Target, a blue light sensor protein from the Stenotrophomonas maltophilia group: MPLHVLVYCSQAIPGLTFDQIDDLAKDAAAHNAIAGVTGVLLTDGKRSLQYLEGPEEGLALAYSRIINATSHLGVIELGRSEGGPRRFPYWSMRW

Starting design, a 63-residue minibinder: QKKFSKKEIKEILIKLLKFIIEIFIKNKKKYKRVSFIIKFLRKFLKKVKKNEKFKIYFFKKKR

Structure prediction before any mutation:
């Protein structure tokens, strides 16, 4: 079954700490694991970028959680793709 | 088990960011703020190349 890709960026709300970001990332990881979604989140504490791979339904669940999260603003979809090989498993399978 | 080295993580992130930029450029006709978004992505790429402070979280498959 082909994987889909979703990329988006957002801006953290003012005052968000790195400890809070760690907790949010752990929550996201738990939900993504159940949904079959792999990928990476990058953040400098003000802005974040997420690259997600997974089945279409899993990505829809992950995206729904992202747009409803109160920890960030200005969610912008940067790109999406249908089908293709999992590019990230080479890295995530080691964790 | 063993994690990726700092060098390996940096190489992975650079490849990923270049891939994201490529995807976005291929689809730029679908987006209205193209120049702003490309500038934003290139700022992320510069920060990764300079080893600036980033938090990185990997999302793994469920076993």
């Amino acid at each position: 079954m082909p994987l889909h890709v979703l990329v988006y960026c957002s801006q953290a709300i003012p005052g968000l700490t790195f400890d809070q970001i760690d907790d949010l990332a752990k929550d996201a990881a738990a939900h993504n694991a159940i949904a079959g979604v792999t990928g990476v989140l990058l953040t400098d504490g003000k802005r974040s970028l997420q690259y997600l791979e997974g089945p279409e339904e899993g990505l829809a669940l992950a995206y729904s959680r992202i747009i409803n999260a109160t920890s960030h603003l200005g969610v912008i979809e940067l790109g999406r793709s249908e089908g293709g090989p999992r590019r990230f498993p080479y890295w995530s399978m080691r964790w | 088990q063993k994690k990726f080295s700092k060098k390996e993580i940096k190489e992975i992130l650079i490849k990923l960011l270049k891939f994201i930029i490529e995807i976005f450029i291929k689809n730029k006709k679908k987006y209205k703020r193209v120049s702003f978004i490309i500038k934003f992505l290139r700022k992320f790429l510069k920060k990764v190349k300079k080893n600036e402070k980033f938090k990185i979280y990997f999302f793994k498959k469920k076993r």

The site spans the target's β-sheet, including Val7, Leu42, Leu49, Tyr51 and Leu78, with flanking helices and loops. The starting binder lays two helices against it and pairs a strand with target Gly39 to Thr43. All structures and outcomes here are computed predictions, untested by experiment. Residues belong to the binder unless assigned to the target.

Predicted binding with p.Phe59Gln and p.Lys62Trp worsens. Phe59, on the strand, originally lies among target Ala28, Ala29, Val40 and Leu52, while loop residue Lys62 meets target Ala33. This candidate cannot be placed reliably, so its contacts are unknown. Glutamine plausibly suits that nonpolar pocket poorly.

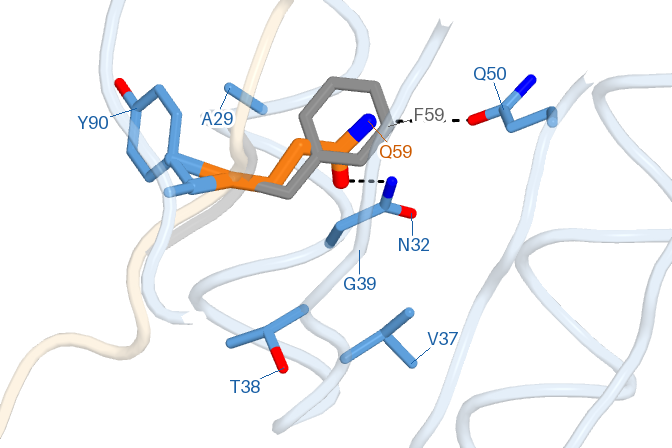
The p.Phe59Gln edit near target Ala29, Thr38 and Gly39, with the old side chain gray, the new one orange and target residues blue. Throughout, dashed lines are the polar contacts of just the one model drawn; some don't hold up in repeat predictions, and the text doesn't count them.

Relative to the running best, p.Lys2Arg, p.Phe4Thr, p.Lys60Glu and p.Lys61Arg leave the modelled association about the same. Thr4 gives up the contacts of Phe4 with target Trp91, Arg94 and Trp95, Glu60 only grazes the surface, and Arg61 keeps a positive charge beside target Arg86. Phe4 may be dispensable, or its loss offset. The starting design stays.

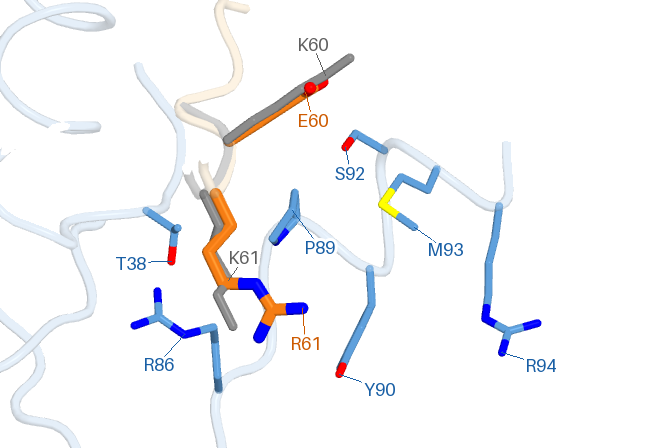
The p.Lys60Glu and p.Lys61Arg edits near target Thr38, Arg86 and Pro89.

Computationally, the binder carrying p.Lys3Trp and p.Phe44Gln binds less favorably than the running best. Lys3 has no stable contact to lose, whereas Phe44, in the second helix, covers target Arg47, Ser48 and Leu49. No dependable pose emerges, but the missing ring is the likelier cause.

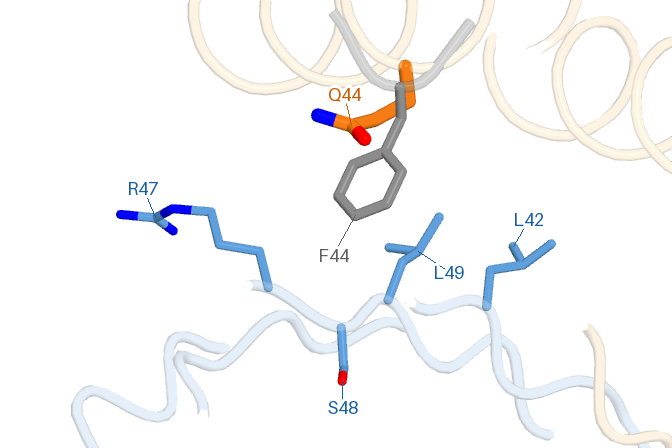
The p.Phe44Gln edit near target Leu42, Arg47 and Leu49.

The predicted change in binding for p.Lys55Arg and p.Phe58Val, both on the strand, is an increase. Arg55 preserves the lysine's salt bridge to target Asp22 and backbone hydrogen bond to target Thr43. Valine favors strand geometry, although Val58 keeps only target Trp95, releasing target Val40 and Phe88. The contacts do not explain the gain. Both edits are carried forward.

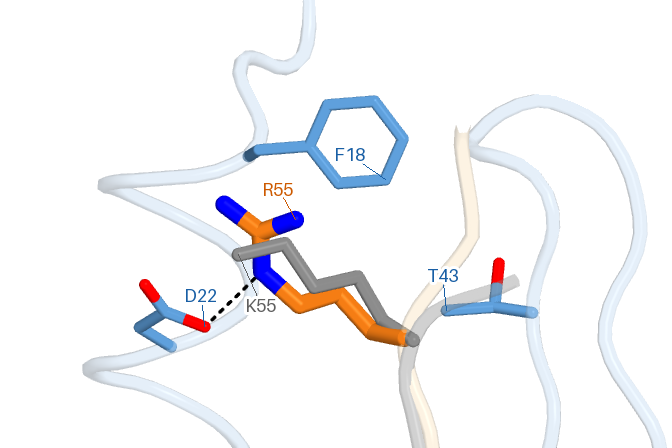
The p.Lys55Arg edit with target Phe18, Asp22 and Thr43.

The computed binding call for p.Tyr31Ala, p.Ile37Ala, p.Phe44Tyr and p.Lys47Arg is a loss. The alanines remove packing on target Gly79 to Ser81 and loosen it at target Leu78. Tyr44 leaves target Leu42 and Thr43, where the phenylalanine now rests, and Arg47 lacks the lysine's salt bridge to target Asp44. Any of these losses could contribute.

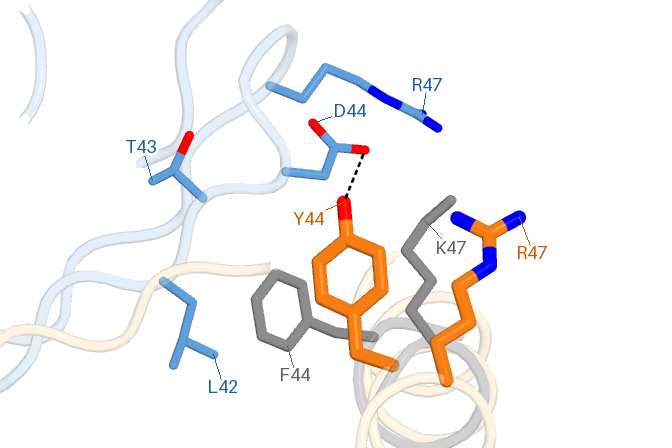
The p.Phe44Tyr and p.Lys47Arg edits near target Leu42, Asp44 and Arg47.

Relative to the running best, p.Asn27Ser, p.Phe40Leu, p.Lys53Glu and p.Lys60Asp make the predicted interaction stronger. Ser27 stays off the interface, Leu40 retains target Leu49, Glu53 still meets target Phe18, and Asp60 brushes target Pro89. Elsewhere, Glu22 gains a salt bridge to target Arg87. Less positive charge on this lysine-rich binder may help, though no edit is isolated. This candidate becomes the running best.

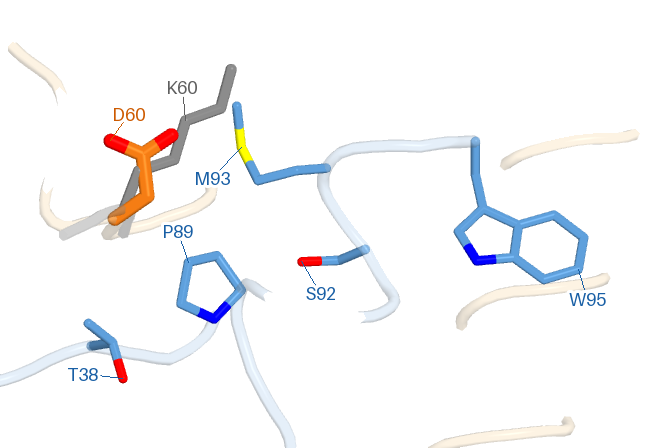
The p.Lys60Asp edit near target Thr38, Pro89 and Met93.

Modelled binding with p.Glu11Gln, p.Phe36Leu and p.Phe44Ala worsens sharply. All three helical positions disengage: Glu11 from target Trp95, Phe36 from target Leu78, and Phe44 from target Leu42, Asp44 and Arg47. The smaller replacements for the two rings probably cannot reach the sheet.

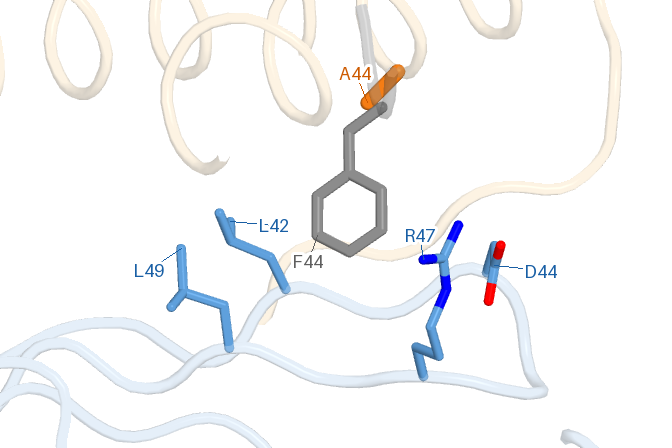
The p.Phe44Ala edit near target Leu42, Asp44 and Arg47.

Against the running best, p.Glu11Arg, p.Phe24Ile and p.Arg63Phe greatly weaken the predicted association. Phe24, in the first helix, spans target Val7 and Gly79 to Ser81, whereas Ile24 merely skims target Leu78. Arg11 loses target Trp95, and position 63 remains peripheral. A flat ring may cover this stretch better than a short, branched side chain.

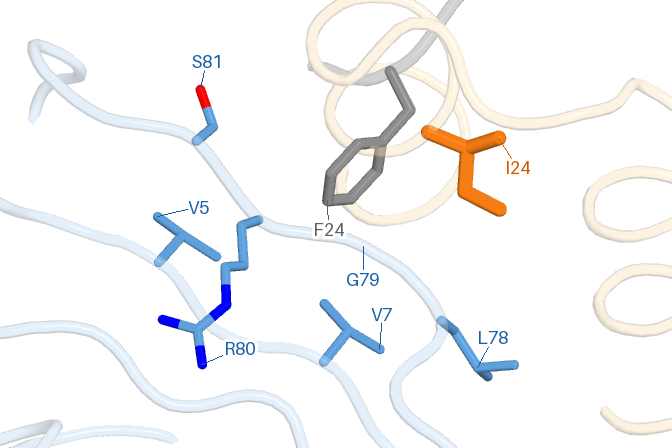
The p.Phe24Ile edit near target Val7, Leu78, Gly79 and Ser81.

Computationally, the binder carrying p.Glu11Pro, p.Leu16Gln, p.Ile23Val and p.Phe54Tyr binds far less favorably than the running best. The pose shifts. Gln16 exchanges the leucine's hydrophobic partners, target Leu42, Tyr51 and Phe88, for target Trp91. Val23 no longer reaches target Val5 or Tyr51, and Tyr54 makes only glancing contact. Pro11 loses target Trp95 and may also distort the first helix.

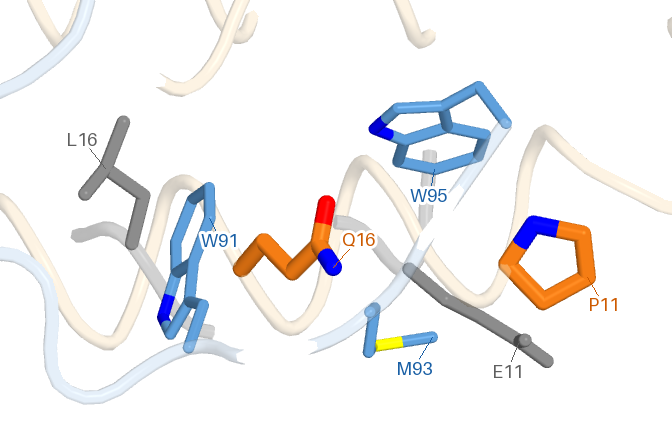
The p.Leu16Gln and p.Glu11Pro edits near target Trp91, Met93 and Trp95, with the old binder superposed on the new pose.

The predicted change in binding for p.Phe19Gln and p.Arg33Gln is a large decrease. In the loop between the helices, Gln33 rests on target Leu78 as the arginine does. In the first helix, Gln19 abandons target Arg87, Phe88 and Trp91. That points toward the lost phenylalanine, whose ring suits aromatic and arginine neighbors.

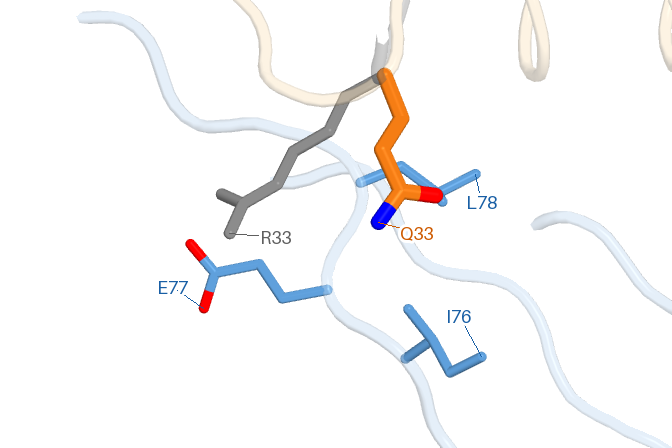
The p.Arg33Gln edit near target Ile76, Glu77 and Leu78.

The computed binding call for p.Leu61 in place of lysine, the single edit p.Lys61Leu, is a gain. In the loop after the strand, Lys61 sits close to the like charge of target Arg86, whereas Leu61 nestles against target Gly36 and Thr38. Relieved repulsion and added packing probably both help, consistent with arginine bringing no evident benefit earlier. The edit is kept.

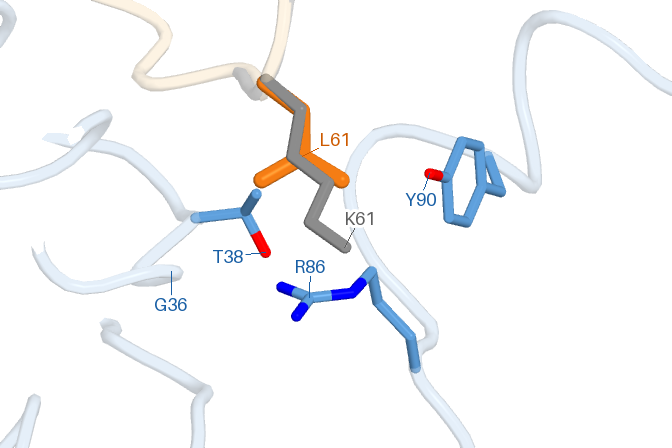
The p.Lys61Leu edit with target Gly36, Thr38 and Arg86.

Relative to the running best, p.Leu13Ile, p.Phe19Glu and p.Lys62Asn make the modelled interaction much weaker. Ile13 loses target Leu42, and Glu19 loses target Arg87 and Phe88, while Asn62 picks up target Tyr90. Glutamate forms no salt bridge with that arginine, again suggesting that position 19 needs its ring.

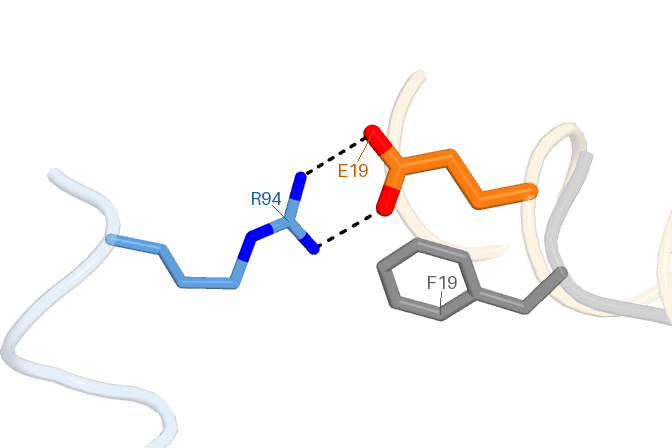
The p.Phe19Glu edit and target Arg94, with the old binder superposed on the new pose.

Predicted binding with p.Phe44Leu worsens markedly. Leu44 retains target Leu42 but trades target Asp44 for target Leu49, and Ile23 and Phe24 both lose target Val5. Hydrophobicity alone is evidently insufficient. As glutamine, tyrosine and alanine here also accompany losses, the particular shape of phenylalanine may be what seats the helices.

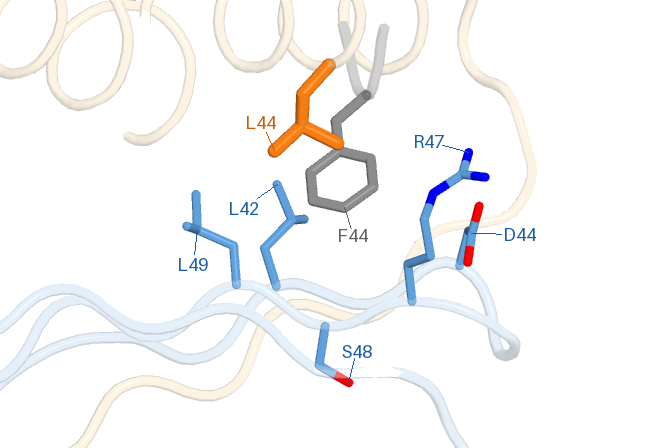
The p.Phe44Leu edit with target Leu42, Asp44 and Leu49.

Compared with the running best, p.Lys15Leu, p.Phe54Val and p.Arg63Gln strengthen the computed association. Leu15 offers target Trp91 a wholly nonpolar partner in place of lysine, and terminal Gln63 settles onto target Ala29 and Ala33. Val54 relinquishes most of the phenylalanine's contact with target Leu42 to Asp44, while Phe44 gains target Thr43. Credit cannot be divided, and all three edits are carried forward.

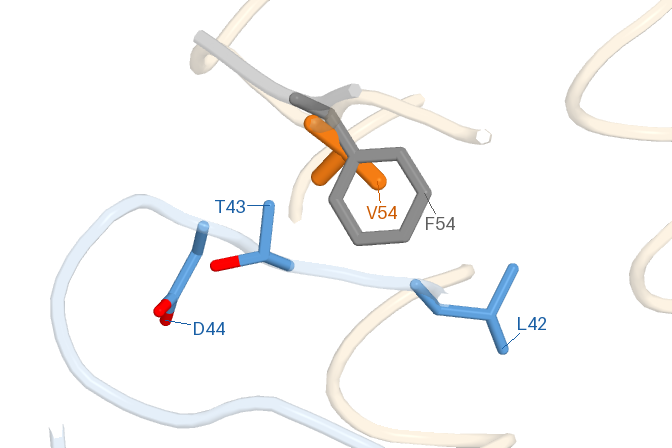
The p.Phe54Val edit near target Leu42, Thr43 and Asp44.

Computationally, the binder carrying p.Leu15Ile, p.Leu16Phe, p.Arg55His and p.Phe59Gln binds much less favorably than the running best. His55 loses the salt bridge to target Asp22. Gln59 keeps its backbone hydrogen bond to target Gly39 but withdraws from target Val40, Leu41 and Leu52. Ile15 and the bulkier Phe16 touch more of the target, yet Phe19 loses target Arg87 and Phe88, suggesting a displaced first helix.

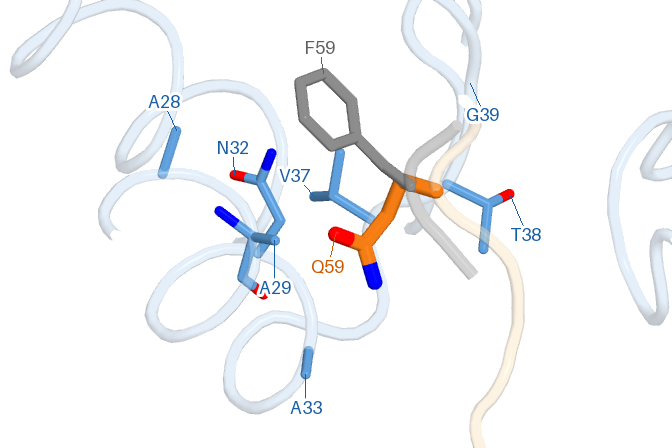
The p.Phe59Gln edit with target Ala29, Asn32, Thr38 and Gly39.

The predicted change in binding for p.Arg33Met, p.Ile37Phe, p.Ile56Val and p.Leu61Lys is a decrease. Phe37 spreads further across the sheet, reaching target Cys9 and Leu49, and Val56 keeps target Leu42. However, Met33 loses the arginine's hydrogen bond to the backbone of target Glu77, and Lys61 only grazes target Thr38. Undoing the beneficial leucine plausibly contributes.

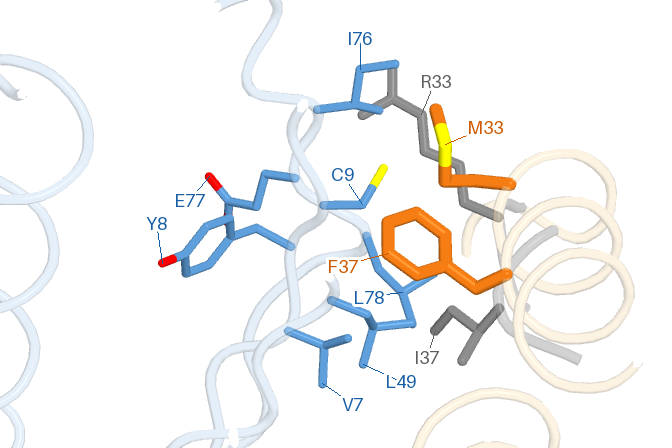
The p.Ile37Phe and p.Arg33Met edits with target Val7, Cys9, Glu77 and Leu78.

The modelled binding call for p.Leu16Tyr, p.Phe36Val, p.Arg55Trp and p.Ile56Ala is a large loss. Tyr16 moves from target Tyr51 to target Trp91, while Val36 still meets target Leu78. Trp55 keeps the backbone pairing but cannot form a salt bridge with target Asp22, and Ala56 scarcely reaches target Leu42. The strand's side chains thus appear to matter alongside its backbone.

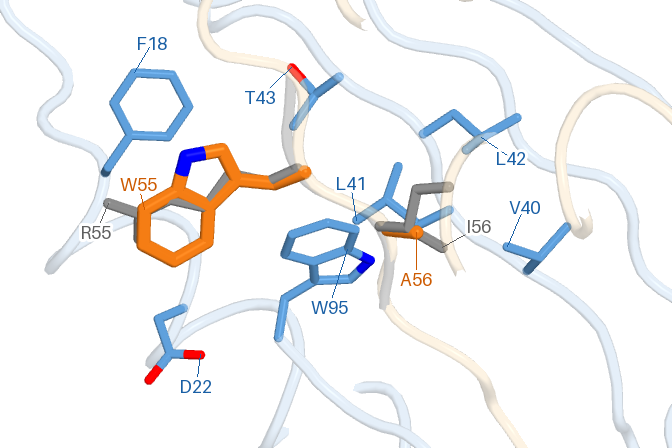
The p.Arg55Trp and p.Ile56Ala edits near target Phe18, Asp22 and Leu42.

The best design overall is the candidate that adds p.Lys15Leu, p.Phe54Val and p.Arg63Gln. It retains p.Asn27Ser, p.Phe40Leu, p.Lys53Glu, p.Lys55Arg, p.Phe58Val, p.Lys60Asp and p.Lys61Leu, and is predicted to bind far better than the start, with a confidently modelled interface.

Final design: QKKFSKKEIKEILILLLKFIIEIFIKSKKKYKRVSFIIKLLRKFLKKVKKNEEVRIYVFDLKQ

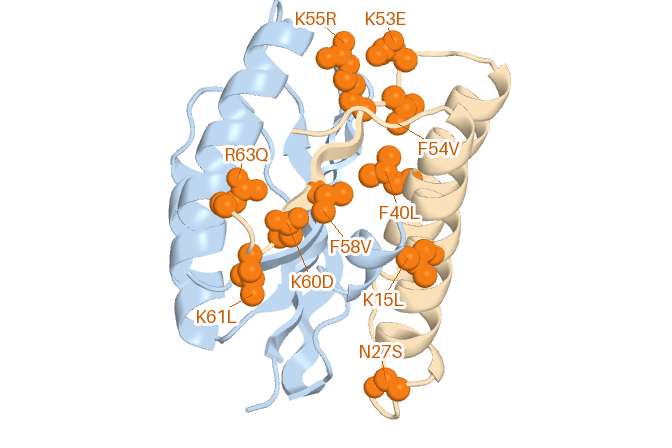
The final complex, with the target pale blue, the binder pale orange and side chains that differ from the start as orange spheres.

The predictions favor a strand paired with target Gly39, Leu41 and Thr43. It carries a positive side chain at 55 for target Asp22, Ile56 on target Leu42, Tyr57 hydrogen-bonded to target Asp22, and Phe59 in the nonpolar pocket. Just beyond it, leucine is preferred to lysine at 61, near target Arg86.

On the helices, they favor phenylalanine at 44 over target Leu42 to Asp44, at 19 against target Arg87 and Phe88, and at 24 across target Val7 and Gly79 to Ser81. Leu16 and Ile23 meet target Tyr51, Phe36 and Ile37 cover target Leu78, and Lys47 pairs with target Asp44. Positions 40, 54 and 58 accept smaller aliphatic side chains.

The predictions discourage polar or smaller replacements for the rings at 19, 24, 44 and 59, aromatic or polar residues at 16, and loss of the charge at 55. Every candidate replacing Glu11 also fares poorly. Only the preferences at 44 and 61 rest on single edits; the others are inferred from combined edits or retained contacts.